User: An arginine sits among the hydrophobic side chains of this site, on a lipocalin-like domain-containing protein from Flavobacteriaceae. How does the nanobody meet it?

Target: MMLIFWADGSFKNVLGSETWVESWQNGADGCATPVAPHDGSNPATFTYDNNVLTLNGLGAYIGLPKGTNTGELSNPADAPDFVTYNVSFIDNNTISVSIETGTGSGTFWQFKLERI

Starting nanobody: QVQLQESGGGLVQAGGSLRLSCAASGNFGSIGYMGWYRQAPGKERELVASIIIFGLTYYADSVKGRFTISRDNAKNTVYLQMNSLKPEDTAVYYCAASESETWATGGRPPRDFDYWGQGTQVTVSS

Here is the predicted structure of the unmutated complex.
């Protein structure tokens, strides 16, 4: 999966013809066509301040679609209008992105991204 | 379409200073990532300094504390202030830019930038 950030604040998830899709999205786990709203079809923007990255737009995400600030999704219709992540820069070309799925849950997802 | 023009290179004695400029011109949107690279004879091109889309600055270890990158967004111009120059800083300095930044999961080599300048020579004599 690729993520494109533009200087004007726009953002896009770039998915191939297939991606990892989970049963909560379409009834079975496997590589399949991306499932709305997590299919890169909706417009999105980003903001970044003080190591906090917010993606605005239905279906915008990093790493896993189910990981949101209020918990893990079990239904595509519950996708939020925004998701906020913590970002740590390892170097100019490498970042670590993390999210606690539900405030105070103690459950985190962490993703490593490389600039390409 | 988009052209990058470096200026400010030249011959300088060790311990001196130079200020490089890189101006973007042509039909383009906002420039998101800008950076300076250098290449000495017989060596690979190396990153010197950059300003990334999230607003952070990065410096190669060999230039930290001596070089300062800055940006004028209104002019789409990036500057490299080079202080305390050493003979080892002798190289052709290139400006690079992209309109966007792409990030990915999984290891891939970095892509080339959308635009490169022609280069400006910096020569530091002892």
């Amino acid at each position: 999966m690729m993520l494109i950030f533009w200087a004007d604040g726009s953002f896009k998830n770039v998915l191939g013809s297939e991606t990892w899709v989970e049963s909560w999205q379409n009834g079975a786990d496997g590589c399949a066509t991306p499932v709305a709203p997590h299919d890169g079809s909706n417009p999105a923007t980003f903001t970044y301040d003080n190591n906090v990255l917010t993606l605005n737009g239905l279906g915008a995400y990093i790493g896993l679609p189910k990981g949101t600030n209020t918990g893990e999704l079990s239904n595509p219709a519950d996708a939020p209008d925004f998701v906020t992540y913590n970002v740590s820069f390892i170097d100019n070309n490498t970042i670590s992105v993390s999210i606690e799925t539900g405030t105070g849950s103690g459950t985190f997802w962490q993703f490593k991204l490389e600039r390409i | 379409q988009v052209q990058l023009q470096e200026s400010g290179g030249g011959l300088v004695q060790a311990g001196g200073s130079l200020r490089l400029s890189c101006a973007a011109s042509g039909n383009f949107g906002s420039i998101g990532y800008m950076g300076w690279y250098r290449q000495a004879p017989g060596k690979e091109r190396e990153l010197v300094a950059s300003i990334i889309i999230f607003g952070l600055t990065y410096y190669a270890d060999s230039v930290k504390g001596r070089f300062t990158i800055s940006r004028d967004n209104a002019k789409n111009t990036v500057y490299l202030q080079m202080n305390s120059l050493k003979p080892e800083d002798t190289a052709v300095y290139y400006c690079a830019a992209s309109e966007s930044e792409t990030w990915a999961t999984g290891g891939r080599p970095p892509r080339d930038f959308d635009y490169w300048g022609q280069g400006t020579q910096v020569t530091v004599s002892s």

Expert: The structures are predicted, and every effect on binding is a computed judgment of the modelled interface, not a measurement. Numbering runs sequentially along each chain. That arginine, target R115, forms a salt bridge with binder E101. The binder's CDR3 loop pairs its backbone with both ends of the target chain, while CDR2 covers target F5, F46, Y48 and F89. Each round is compared with the best design so far, the template.

User: What do G32M, E99K and R111Q do?

Expert: The variant ranks lower. Binder G32 and E99 only graze target A7, with E99 also near W6, while binder R111 rests on target I116. The variant has no reliable pose, so its new contacts are unknown, and the old ones explain little.

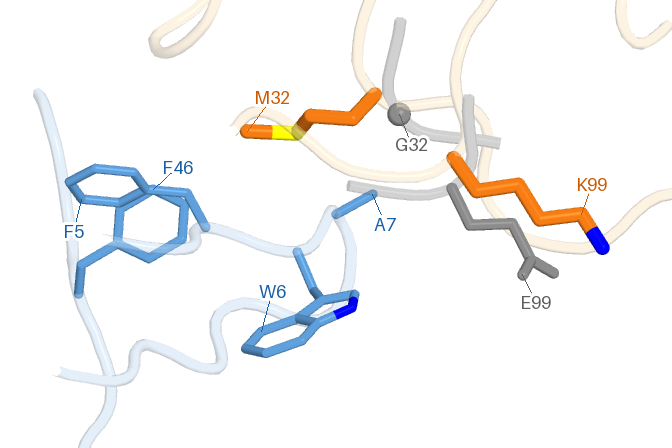
G32M and E99K near target F5, W6 and A7, with old side chains gray, new ones orange and target residues blue. These views use one predicted model apiece and draw its polar contacts as dashes; the text follows the consensus of the predictions, so the two can differ.

User: And F54G, E99D and P110G?

Expert: These rank far lower, with no dependable placement. In the template, F54 of CDR2 nestles among target F5, F46, Y48 and F89, whereas the other two positions hardly reach the target. Glycine removes the whole ring, plausibly the main cost.

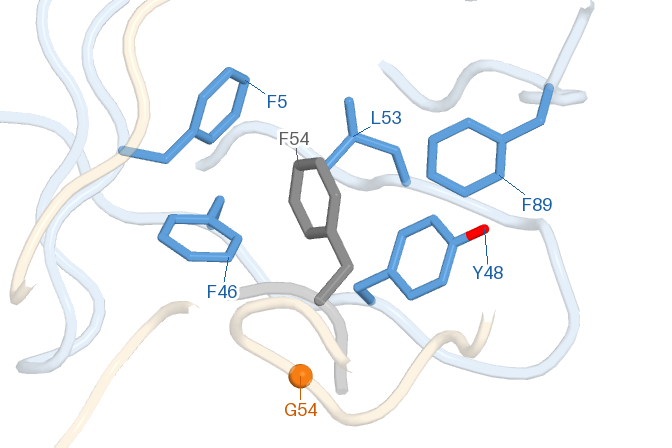
F54G beside target F5, F46, Y48 and F89.

User: How about Y33N, I53A and E101I?

Expert: This round ranks lower. Binder I53 lies against target F5, W6 and A7, E101 pairs with target R115, and binder Y33 is peripheral. The new pose is uncertain, but alanine offers less hydrophobic surface and isoleucine cannot form a salt bridge, so both may contribute.

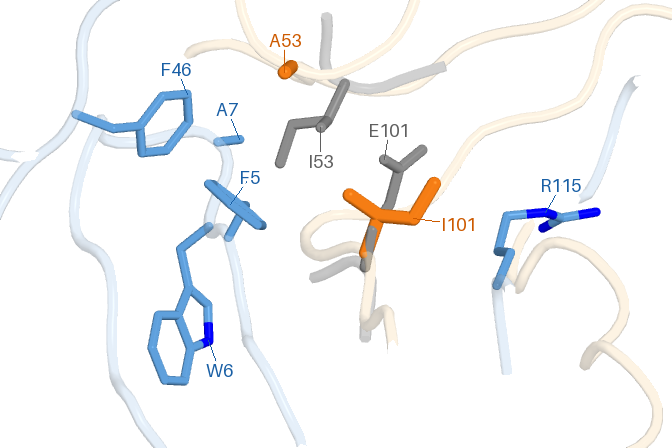
E101I and I53A with target F5, W6, A7 and R115.

User: What happens with S30A, S50G and P110E?

Expert: It ranks below the template and cannot be placed reliably. Glycine lacks the hydroxyl with which binder S50 can hydrogen-bond to target N92, a possible cause. Binder S30 and P110 make only glancing contacts to begin with.

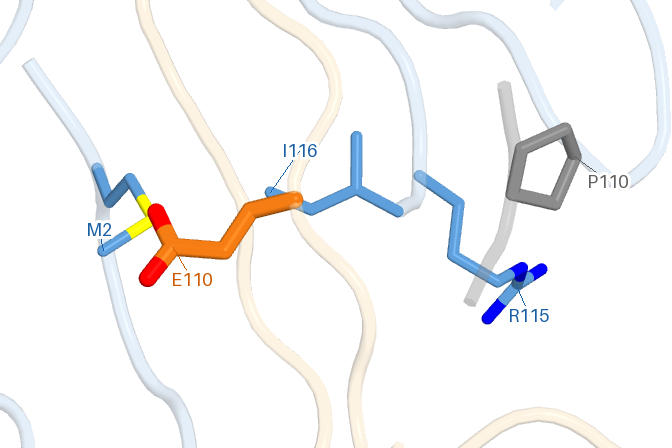
P110E, laid onto the template's pose, near target M2, R115 and I116.

User: Y33N, I53N and A104W?

Expert: That combination ranks much lower. Binder A104 fits against target M2 and I116, where tryptophan may be too bulky. Asparagine at binder position 53 also brings a polar group to a hydrophobic contact with target F5 and W6. No trustworthy pose tests either idea.

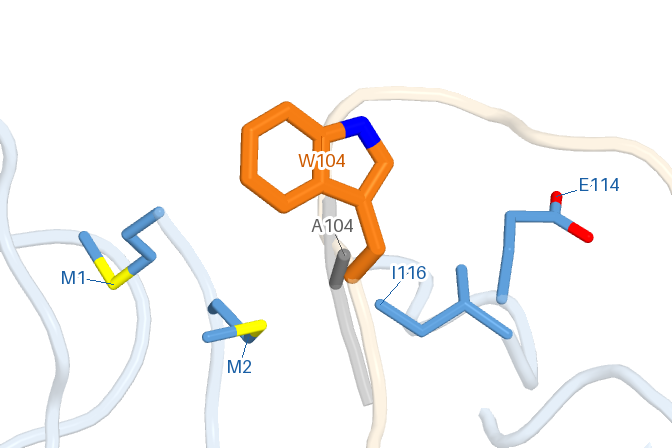
A104W among target M1, M2, E114 and I116.

User: What about F54Y, E101Q and T102Y?

Expert: Together they rank far lower, and the docking is unresolved. Binder F54 gains a hydroxyl at the target's aromatic patch, E101 loses the charge facing target R115, and T102 becomes a large ring beside target M2 and I116. Any of these could be responsible.

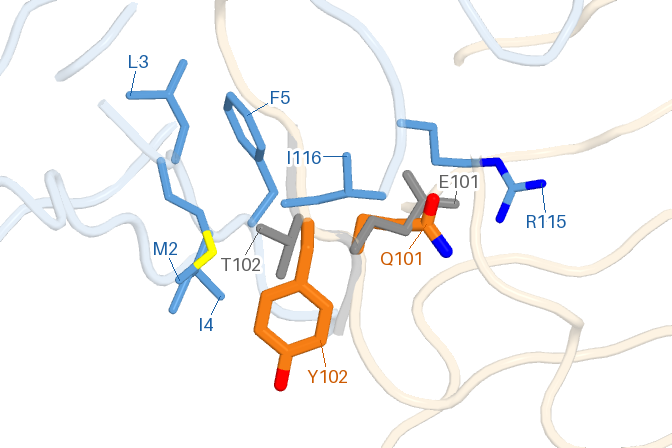
T102Y and E101Q with target M2, F5, R115 and I116.

User: How do G32E, A104V and R111L fare?

Expert: They rank far below the template. Binder A104 and R111 both lean on target I116, and the backbone of A104 bonds to target E114. A branched valine might crowd that pairing, though the new arrangement is too uncertain to tell.

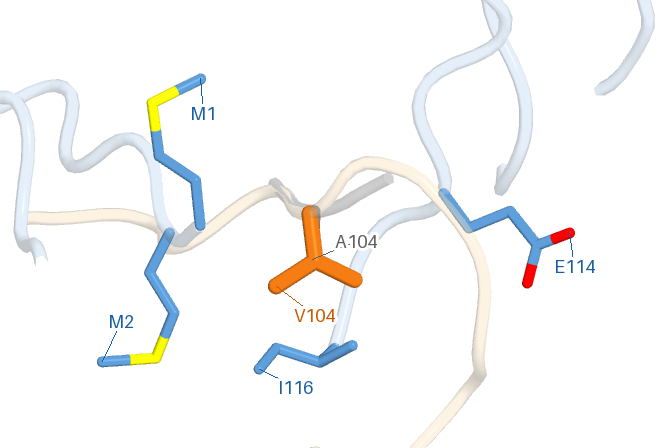
A104V beside target M2, E114 and I116.

User: And I31S, S100R and E101H?

Expert: The result ranks lower, without a settled pose. Binder I31 skims target A7, and S100 sits against target W6, where arginine would need more room. Histidine at binder position 101 gives up the negative charge facing target R115, another likely cost.

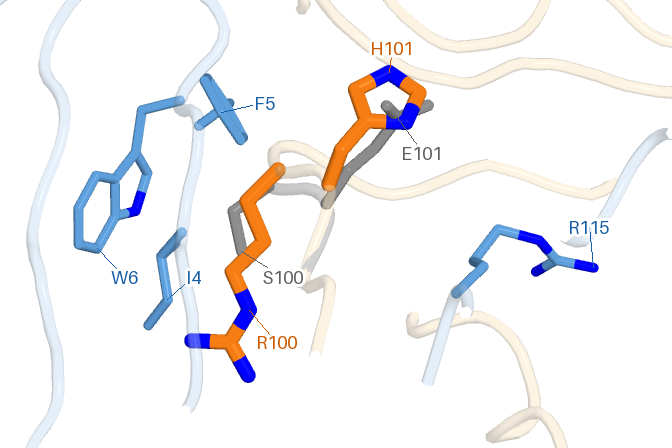
E101H and S100R near target F5, W6 and R115.

User: What comes of I52D, Y58H and W103E?

Expert: A far lower rank. Binder W103 lies among target F5, I95 and L113, while binder I52 and Y58 touch target F89 and N92 respectively. No credible pose emerges. Carboxylates are costly to bury, so placing two at hydrophobic contacts probably hurts.

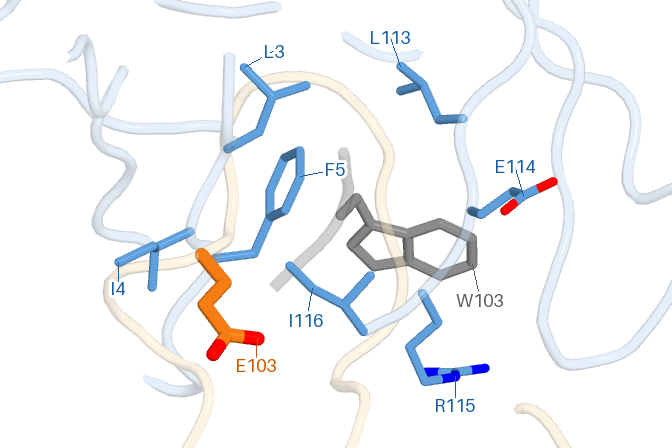
W103E, overlaid on the template's pose, with target L3, F5, L113 and R115.

User: L56A, T105N and R111F?

Expert: This set ranks lower. Binder L56 covers target F89, T105 bonds through its backbone to target M1, and R111 meets target I116. Shortening the leucine may expose the target's ring, but the new contacts cannot be read with confidence.

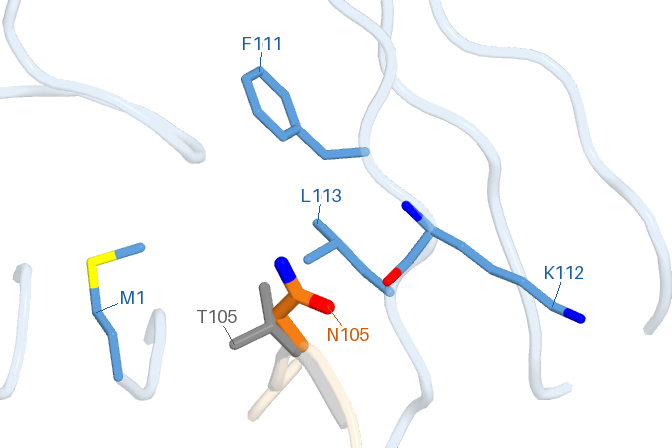
T105N near target M1, K112 and L113.

User: How about S30Y, A104P and G106K?

Expert: The template ranks higher than this variant. Binder S30 and G106 are at the fringe, whereas A104 pairs its backbone with target E114. Proline restricts the backbone and has no amide hydrogen, so it may disturb that pairing. The pose itself is doubtful.

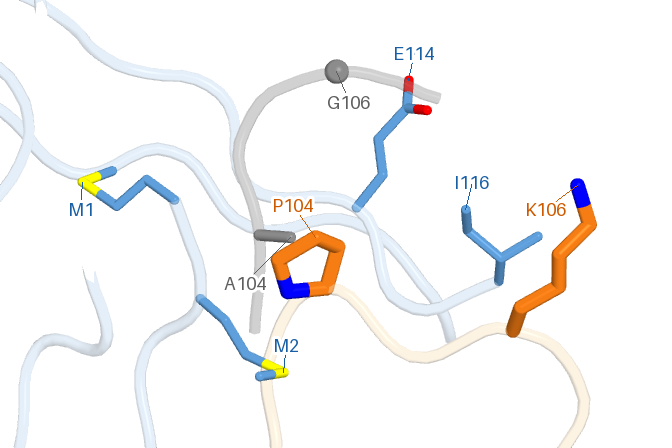
A104P and G106K with target M2, E114 and I116.

User: What do S50G, G106Q and P109V give?

Expert: A design that ranks lower and has no clear placement. Binder G106 and P109 merely brush target E114 and I116, but glycine and proline often shape loops. Altered CDR3 geometry, or losing the bond from binder S50 to target N92, could explain it.

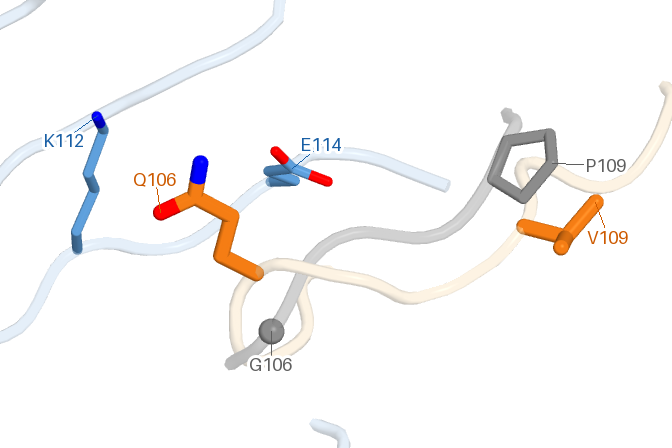
G106Q and P109V near target K112 and E114.

User: And G32L, Y58K and E101D?

Expert: These rank much lower. Aspartate keeps the charge of binder E101 but may be too short to reach target R115. Binder Y58 also loses its ring against target N92, and leucine adds bulk near target A7. Lacking a firm pose, the causes stay entangled.

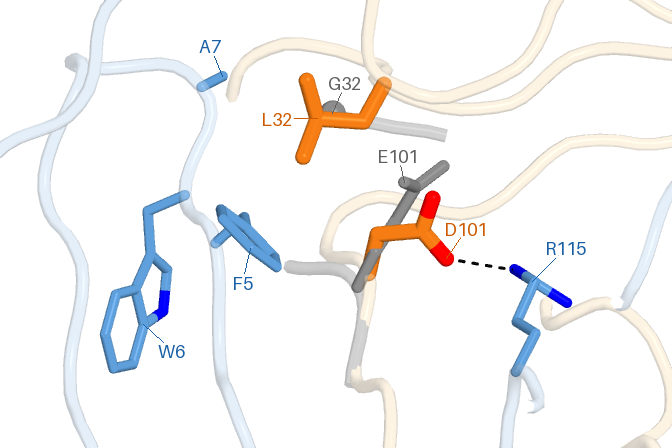
E101D and G32L with target F5, A7 and R115.

User: What about I52L, T102V and A104S?

Expert: The variant ranks about level, so the starting design remains the template. Binder L52 keeps the contact with target F89. Binder V102 swaps a hydroxyl for a methyl and adds target I4 to its contacts with M2 and I116. Binder S104 keeps the backbone bond to target E114 but leaves M2. The gain and loss may cancel.

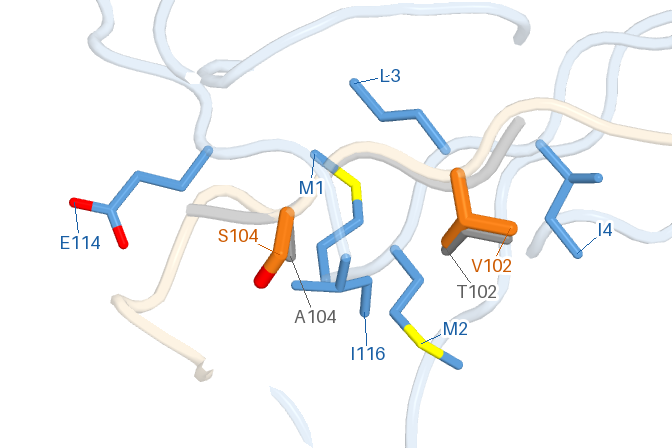
T102V and A104S among target M2, I4, E114 and I116.

User: How do Y58N, T102I and P110R fare?

Expert: They rank far higher, and all three enter the template. Binder N58 hydrogen-bonds to target N92, which tyrosine only rested against. Binder I102 keeps the backbone bond to target I116 and reaches I4 as well as M2, a nonpolar setting that should suit isoleucine. Where proline scarcely touched, binder R110 bonds to the backbone of target R115 and lies on I116, despite bringing two positive charges close.

Elsewhere, binder S30 gains bonds to the backbone of target A7 and D8, and binder I53 reaches target F46. No single mutation can take the credit.

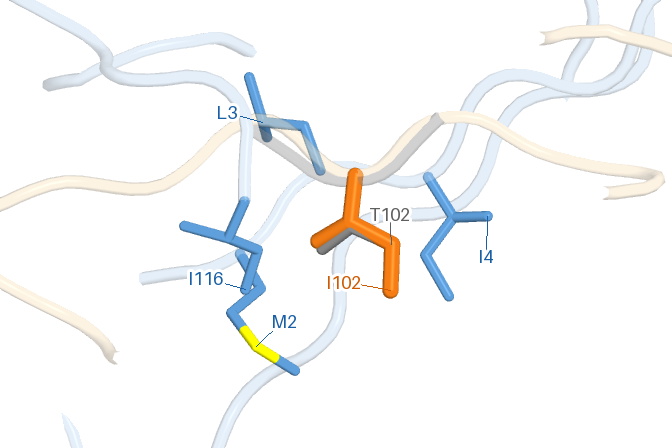
T102I with target M2, L3, I4 and I116.

User: What happens with I102L, A104S and R111Y?

Expert: This ranks far below the new template, with no reliable pose. All three binder positions contact target I116, and the first two also meet M2. A104S appeared earlier in a level round, so leucine's different branching, the loss of arginine or the combination may be at fault.

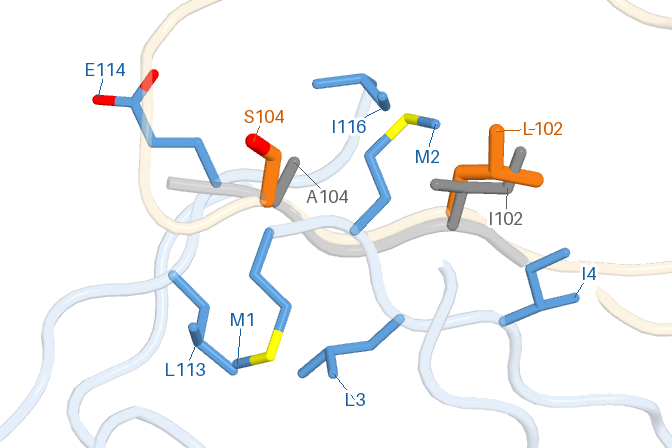
I102L and A104S near target M2, I4, E114 and I116.

User: And I53L, S100A and W103L?

Expert: The design ranks higher and becomes the template. Binder L53 keeps target F5 and F46 but releases W6 and A7, while binder A100 stays on target W6. Binder L103 retains the backbone bond to target L3 and contacts with F5, I95, L113 and R115, giving up N93, T94 and E114.

Binder Y33 now leaves target R115 to lie on W6 and A7 and bond to the backbone of F5, while binder S30 loses its recent hydrogen bonds. The reshaped side chains may let the loops settle better, though their separate effects are unknown.

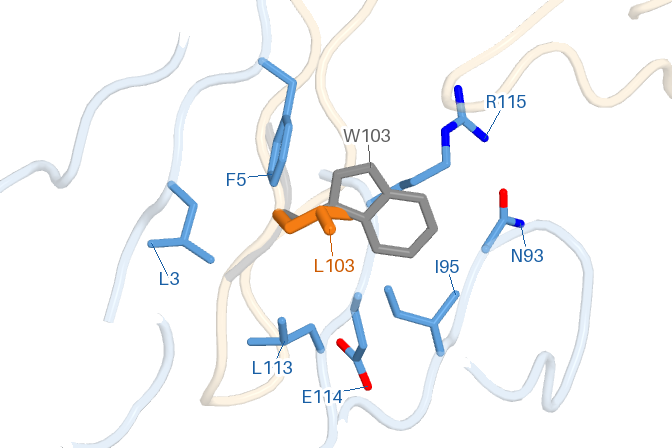
W103L among target L3, F5, I95, L113 and R115.

User: What about E101L, G107P and R108G?

Expert: They rank far lower, so the template stands. Binder L101 keeps the backbone bond to target F5 and touches F5 and R115, but the salt bridge is gone. Binder G108 loses arginine's contacts with target M2 and I116, and P107, like glycine, only grazes target E114. Binder Y33 also loses its bond to target F5. These losses apparently outweigh the added packing.

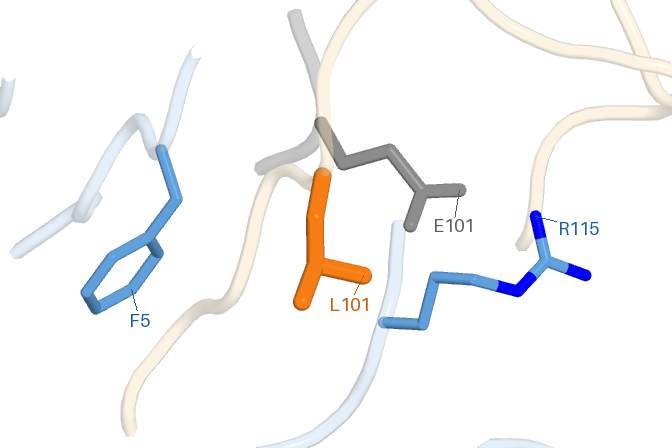
E101L beside target F5 and R115.

User: Which design is best overall?

Expert: The one carrying I53L, Y58N, S100A, T102I, W103L and P110R. It ranks far higher than the start, and its interface is predicted with confidence.

Final nanobody: QVQLQESGGGLVQAGGSLRLSCAASGNFGSIGYMGWYRQAPGKERELVASIILFGLTNYADSVKGRFTISRDNAKNTVYLQMNSLKPEDTAVYYCAASEAEILATGGRPRRDFDYWGQGTQVTVSS

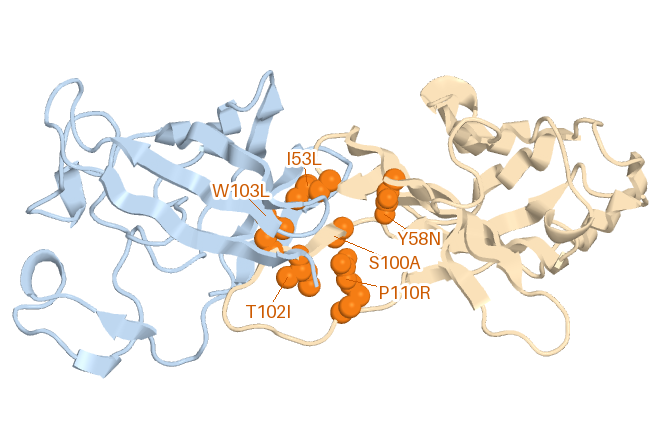
The final complex, with the target pale blue, the binder pale orange and side chains that differ from the start as orange spheres.

User: What does this target want from a binder?

Expert: The predictions favor a CDR3 whose backbone, between binder positions 99 and 105, pairs with target A7, F5, L3 and M1, and with E114 and I116. Along it, they favor glutamate at 101 for target R115, isoleucine at 102 and a small alanine at 104 for target M2 and I116, and leucine at 103 for target F5, I95 and L113. Binder arginines at 108, 110 and 111 gather around target I116.

In CDR2, hydrophobic L53, F54 and L56 cover the target's aromatic patch, and polar N58 bonds to target N92. In CDR1, Y33 bonds to the backbone of target F5.

Because the mutations come in groups, the cautions are inferences. The predictions disfavor replacing binder E101 or R111, enlarging G32, putting bulk or proline at 104, and stripping or charging the side chains that cover the target's hydrophobic surface.